Engineer: This site on ribosomal protein uL16 from Burkholderia mallei mixes aromatic and aliphatic side chains with arginines and acidic groups. How can a minibinder cover the greasy parts while satisfying the charges beside them?

The target sequence: MLQPKRRKYRKEQKGRNTGIATRGNAVSFGEFGLKAVGRGRLTARQIEAARRAMTRHIKRGGRIWIRIFPDKPISQKPAEVRMGNGKGNPEYYVAEIQPGKMLYEMDGVSEELAREAFRLAAAKLPLKTTFIVRQLGA

The starting binder, 63 residues long: QDEDDDLVVRFQVEGWRAFKERRRRNGIDPDSEASEEEFTRYFNERLDRLLEDDEDLSLALLQ

Backbone model:
Amino acid sequence: MLQPKRRKYRKEQKGRNTGIATRGNAVSFGEFGLKAVGRGRLTARQIEAARRAMTRHIKRGGRIWIRIFPDKPISQKPAEVRMGNGKGNPEYYVAEIQPGKMLYEMDGVSEELAREAFRLAAAKLPLKTTFIVRQLGA
Amino acid sequence: QDEDDDLVVRFQVEGWRAFKERRRRNGIDPDSEASEEEFTRYFNERLDRLLEDDEDLSLALLQ
């Protein structure tokens, strides 16, 4: 088991939250997508909370893909003296999101159900999102 | 319920880190679009299999 003890070796361009998404910005796996309009950071817990919200809404009627993963470590010390449960996790991880990044994809459900599921998911996230339908150019 | 959430969260973080380290060890850029999409496919396929099997999330994630 390895953790990224140091930040990325070269951070000249990748991982800086200064642009718009140039990759992962189209629906690639499912039929519908939830795309970021805003910019921000999503914690691993937020990502999972949104997934659970969608899963509970669509139950066994469809399939969900997660397109974002929390690969940036965040400072690990703010709570080490005040932990109530003795759970001193000194660091947590976030996904840095640029506008245009696809966050989730879904298929196997109607468009109406997908819109509602994504509305519920978006309520768990701290940034603006929009609903996308797959556009086939091929 | 809450334990299942913690397991999936841990799987996301640890799985992503392990994947990137493996690619780096093999001389492949772990931050490329191809690497990210490959992990996306891998992770979601394993998650889908886990949900389909109805097995304990903790056991399936450790495979």
């Amino acid at each position: 088991m390895l953790q990224p003890k140091r930040r990325k070796y070269r951070k000249e361009q990748k991982g800086r939250n200064t642009g718009i998404a140039t990759r992962g910005n189209a629906v690639s796996f499912g039929e519908f997508g939830l795309k970021a309009v805003g910019r921000g950071r999503l914690t691993a817990r937020q990502i999972e909370a949104a997934r659970r919200a969608m899963t509970r809404h669509i139950k066994r009627g469809g399939r969900i893909w997660i397109r974002i993963f929390p690969d940036k470590p965040i400072s690990q010390k703010p709570a080490e003296v005040r932990m109530g449960n003795g759970k001193g996790n000194p660091e947590y991880y976030v996904a840095e999101i640029q506008p245009g990044k696809m966050l989730y994809e879904m298929d196997g459900v109607s468009e109406e159900l997908a819109r509602e599921a994504f509305r519920l998911a978006a309520a768990k996230l701290p940034l603006k999102t929009t609903f996308i339908v797959r556009q086939l150019g091929a | 319920q809450d334990e299942d959430d913690d397991l999936v969260v841990r799987f996301q973080v640890e799985g992503w880190r392990a994947f990137k380290e493996r690619r780096r060890r093999n001389g492949i850029d772990p931050d490329s679009e191809a690497s990210e999409e490959e992990f996306t496919r891998y992770f979601n396929e394993r998650l889908d299999r886990l949900l389909e099997d109805d097995e304990d999330l903790s056991l399936a994630l450790l495979q």

Analyst: Two binder helices and the loop between them face the site. Every structure here is computed, and every outcome is a prediction from those structures rather than a measurement.

Engineer: The first step mutates the binder with V8→I, W16→R and E36→I. The old residues touch the target's E48, D71 and R23 respectively, the last through a salt bridge. What happens?

Analyst: It ranks about the same, so the start remains the baseline, the best design so far. The variant has no reliable pose from which to read contacts.

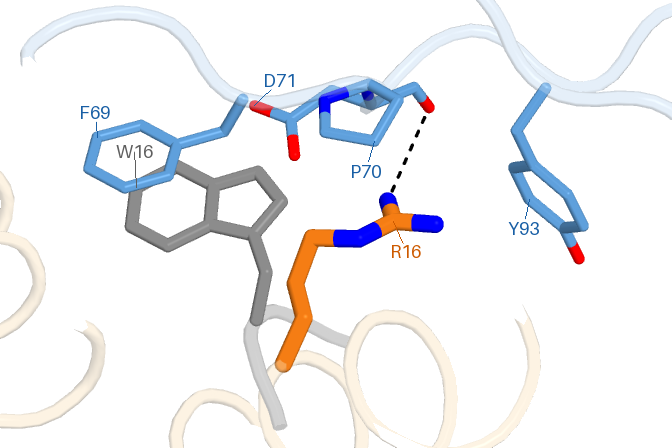
W16→R near target F69, P70, D71 and Y93, with the old side chain gray, the new one orange and target residues blue. These views use one predicted model apiece and draw its polar contacts as dashes; the description keeps to bonds found in a majority of the models.

Engineer: What about V9→D, R24→V and N44→F? Binder V9 rests on target A44, and R24 has no steady partner. Binder N44 lies against target W65 and hydrogen-bonds to the I66 backbone.

Analyst: Computed binding goes down, and the baseline stays. The pose is uncertain, but phenylalanine cannot make that hydrogen bond, and aspartate puts charge at a nonpolar contact. Either could hurt.

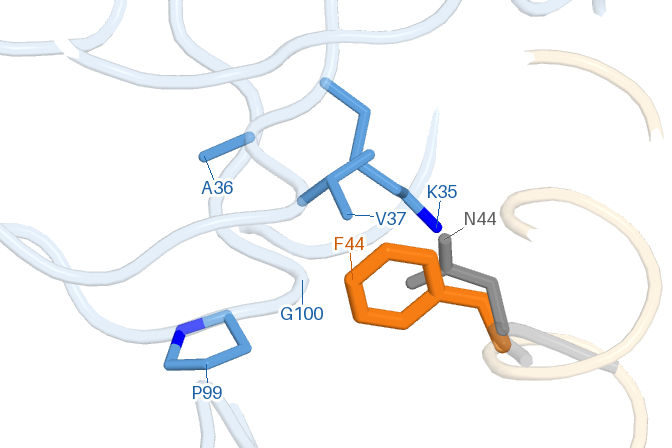
N44→F with target K35, A36, V37, P99 and G100, the old binder overlaid on the new pose.

Engineer: Next come D5→S, F11→L and L50→A. Only D5 has steady target contacts, pairing with R52 while sitting near E48.

Analyst: This ranks higher and becomes the baseline. S5 hydrogen-bonds to both target residues, and binder D2 gains a salt bridge to R52. Serine plausibly removes repulsion from E48, though the other two mutations may contribute.

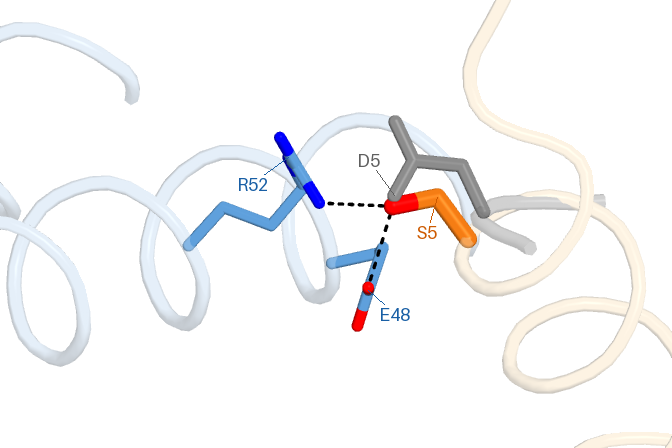
D5→S beside target E48 and R52.

Engineer: And W16→H, E37→S and F39→I? W16 now lies against target F69 and D71, E37 grazes S28 and F29, and F39 meets F69.

Analyst: It underperforms badly in silico and is dropped. No dependable pose emerges. Shrinking two aromatic neighbours of target F69 at once may remove too much packing.

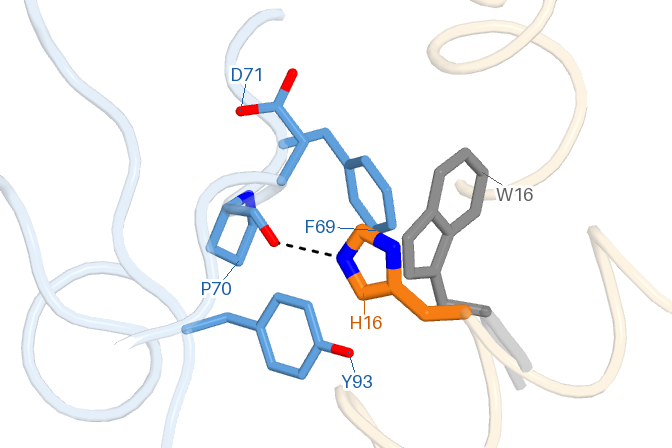
W16→H with target F69, P70, D71 and Y93, the old binder overlaid on the new pose.

Engineer: How about D31→V and L47→Y? In the loop, D31 makes a backbone hydrogen bond to target R23, while L47 just reaches target R51 and I66.

Analyst: The pair comes out behind in the prediction, so neither is kept. Tyrosine might be too bulky there, but without a trustworthy pose that is a guess.

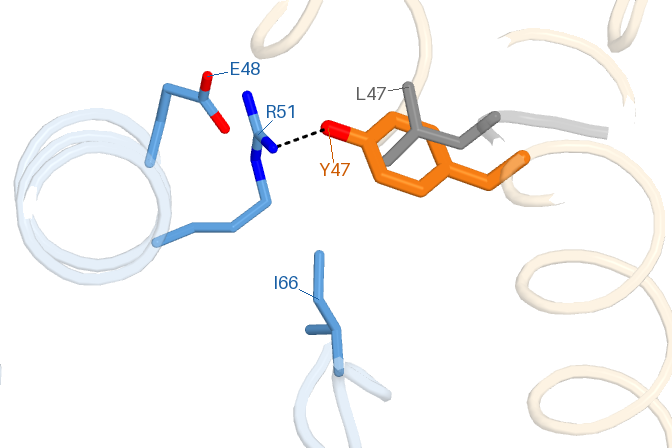
L47→Y near target E48, R51 and I66.

Engineer: The next step combines G15→A with W16→R. G15 has no steady target contact, and W16 still rests on target F69 and D71.

Analyst: The modelled interaction gets much stronger, making this the baseline. R16 keeps both contacts and adds a salt bridge to D71. Binder V9 and Q12 gain packing against target R45 and I47, while E36 loses its bridge to R23. Charge pairing may help, and alanine may steady the helix. W16→R brings no gain with its partners in the first step, so arginine alone cannot take the credit.

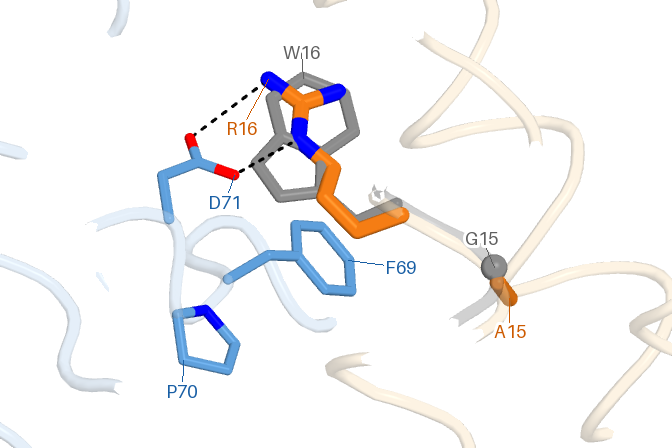
W16→R and G15→A with target F69, P70 and D71.

Engineer: What of D2→W, Q12→L and E37→I? D2 skims target R52, and E37 leans on F29. Q12 touches target A44, I47 and P70 and hydrogen-bonds to the A44 backbone.

Analyst: Computed binding falls sharply, and the baseline holds. L12 sits against I47, F69 and P70 without the hydrogen bond, while W2 and I37 keep the old contacts. Elsewhere, binder R17 loses its bond to target Y93 and E33 leaves R23, although new polar contacts form. No single cause stands out.

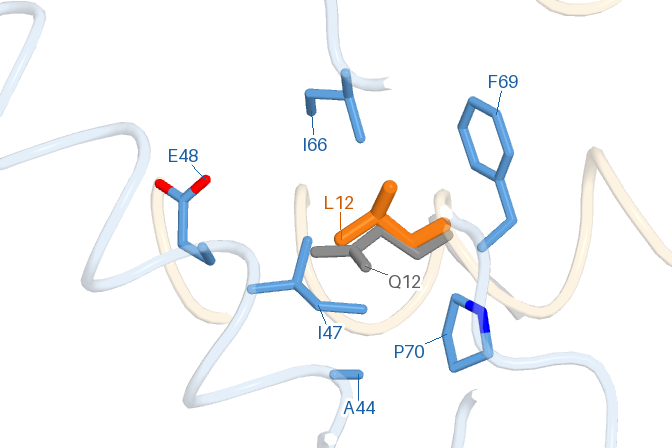
Q12→L among target A44, I47, E48, I66, F69 and P70.

Engineer: Then V9→A and E45→D? V9 contacts target A44, R45 and E48, and binder E45 hardly reaches target R63.

Analyst: The prediction is about level, so the baseline stays. D45 forms a salt bridge with R63, but A9 loses E48 and binder S5 loses both hydrogen bonds. Gains and losses may cancel.

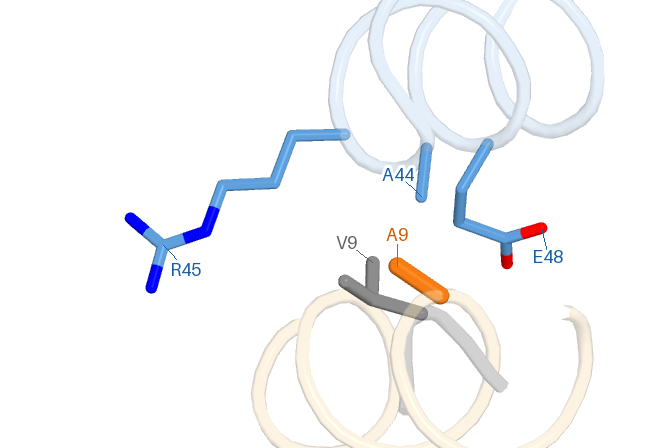
V9→A beside target A44, R45 and E48.

Engineer: Consider V13→I, R16→N and R41→K. V13 sits on target P70 and Y93, R16 touches F69 and pairs with D71, and R41 lies against F29.

Analyst: This ranks lower and is set aside. I13 keeps only Y93, while N16 and K41 merely brush the target. The salt bridge to D71 goes, as does binder R17's bond to Y93. The shorter side chains at 16 and 41 probably reach less well, and new salt bridges elsewhere apparently fail to compensate.

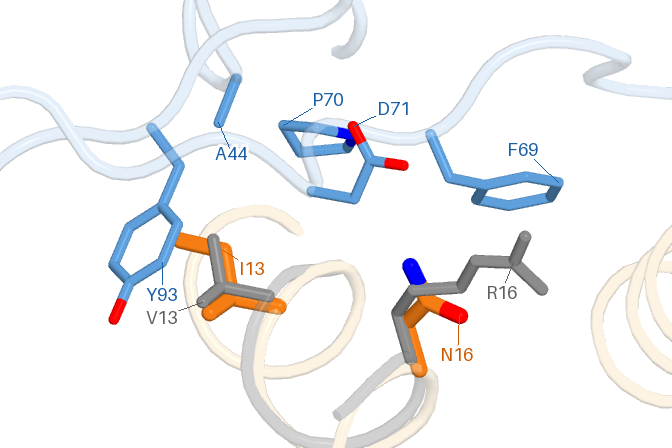
V13→I and R16→N with target A44, F69, P70, D71 and Y93.

Engineer: What follows from S5→N, V13→N and R41→I? S5 hydrogen-bonds to target E48 and R52, V13 covers P70 and Y93, and R41 meets F29.

Analyst: The modelled interaction gets far weaker, leaving the baseline unchanged. The binder cannot be placed reliably. A polar amide may suit V13's nonpolar contact poorly, but the other mutations are suspects too.

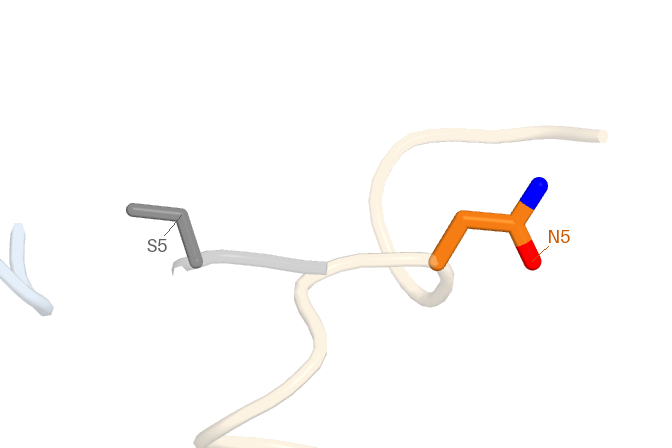
S5→N, the old binder overlaid on the new pose, with no target residue near enough to draw.

Engineer: And E33→Q, E37→K and R41→N? E33 rests against target R23, and the other two against F29.

Analyst: It comes out far behind in the prediction and is discarded. Q33 adds a hydrogen bond to R23, but K37 and N41 scarcely touch F29. Binder S5 loses target E48, Q12 loses I47, and binder D31 sits near the like-charged D71. Looser packing and that repulsion could both matter.

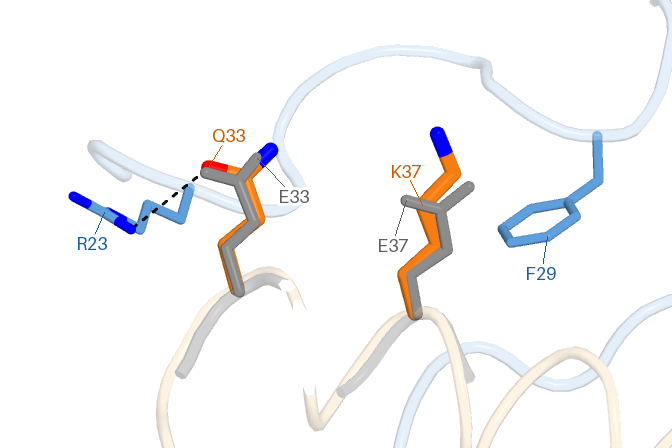
E33→Q and E37→K with target R23 and F29.

Engineer: Now take R16→W, R17→Q and D31→Y. R16 contacts target F69 and bridges to D71, R17 hydrogen-bonds to Y93, and D31 has its backbone bond to R23.

Analyst: It slightly outperforms the baseline in silico and replaces it. W16 and Y31 each press against D71 and hydrogen-bond to it, and Y31 keeps the bond to R23. Q17 only grazes D71 and Y93. Two neutral donors, with one less acid nearby, may just outweigh the lost arginine contacts.

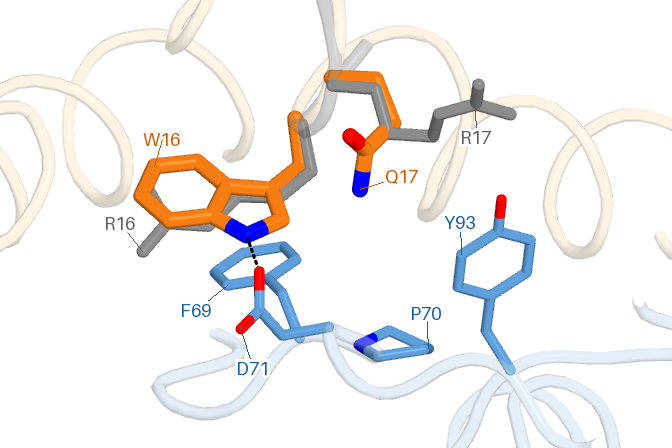
R16→W and R17→Q with target F69, P70, D71 and Y93.

Engineer: What about V13→W and E33→W? V13 still touches target P70 and Y93, and E33 touches R23.

Analyst: Computed binding goes down steeply, and neither is carried forward. With no credible pose, crowding by the large rings is only a possible explanation.

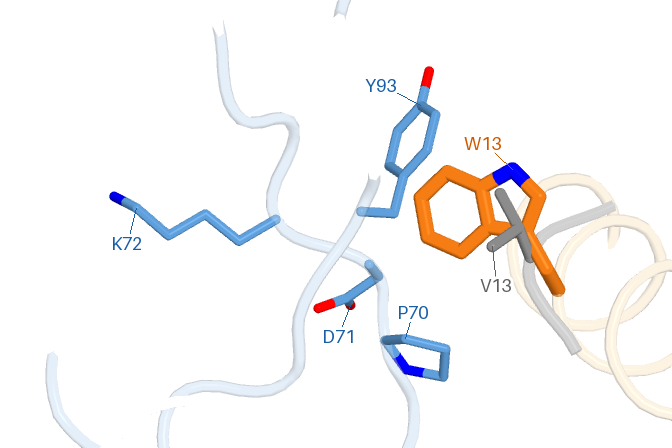
V13→W near target P70, D71, K72 and Y93.

Engineer: How do Q12→L, F39→H and T40→I fare? Q12 bonds to the target's A44 backbone and touches I47 and P70, F39 meets F69, and T40 meets F29 and R67.

Analyst: The ranking is essentially unchanged, so the baseline stands. L12 trades the hydrogen bond for packing against I66 and F69, H39 and I40 keep the same partners, and binder W16 regains F69. Leucine is tolerated here, so the earlier drop with Q12→L may reflect its accompanying mutations or the different baseline.

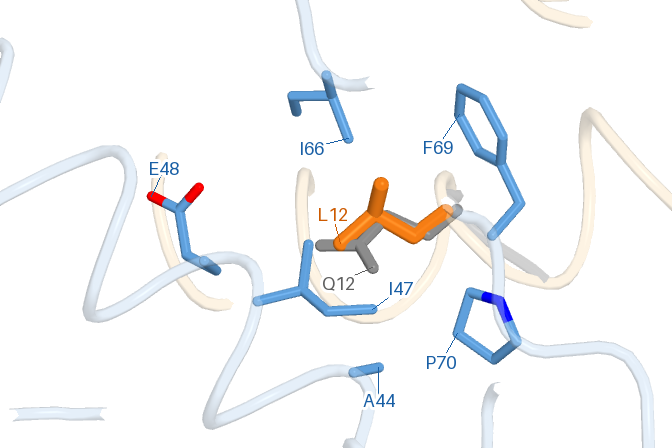
Q12→L with target A44, I47, E48, I66, F69 and P70.

Engineer: Which design is best overall?

Analyst: The one carrying D5→S, F11→L, G15→A, R17→Q, D31→Y and L50→A, with tryptophan restored at 16. It ranks far higher than the start, and its interface is predicted with confidence.

Its sequence: QDEDSDLVVRLQVEAWQAFKERRRRNGIDPYSEASEEEFTRYFNERLDRALEDDEDLSLALLQ

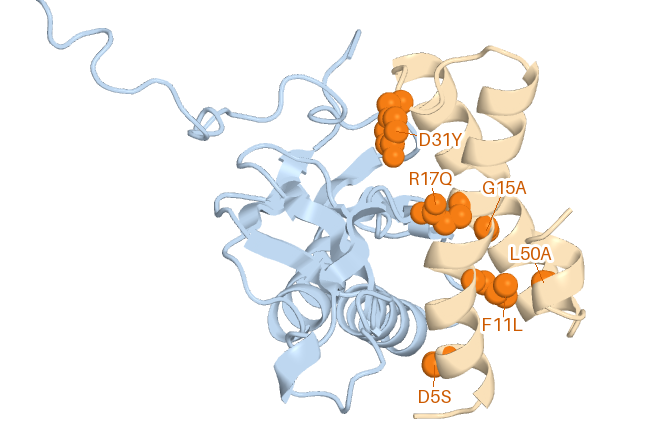
The whole final complex, with the target pale blue, the binder pale orange and side chains that differ from the start as orange spheres.

Engineer: So what does this target want from a binder?

Analyst: Mutations come in groups here, so each preference is an inference. On the first helix, the predictions favor a small neutral hydrogen-bonding residue at 5 for target E48 and R52, and compact nonpolar residues at 9 and 13 for A44, P70 and Y93. Target D71 suits large donors that also pack: arginine or tryptophan at 16, and tyrosine at loop position 31. Position 12 can take glutamine or, in some settings, leucine.

On the second helix, they favor rings at 39 and 43 against target F69, long side chains like E37 and R41 over F29, and N44 bonding to the I66 backbone. Binder D6 and D48 pair with target R45 and R63, though they, like F43, are never varied.

The predictions argue against an acid beside target E48, shorter side chains at 16, bulky or polar ones at 13, and giving up contact with F29. Extra salt bridges elsewhere are no assurance of better computed binding when that packing is lost.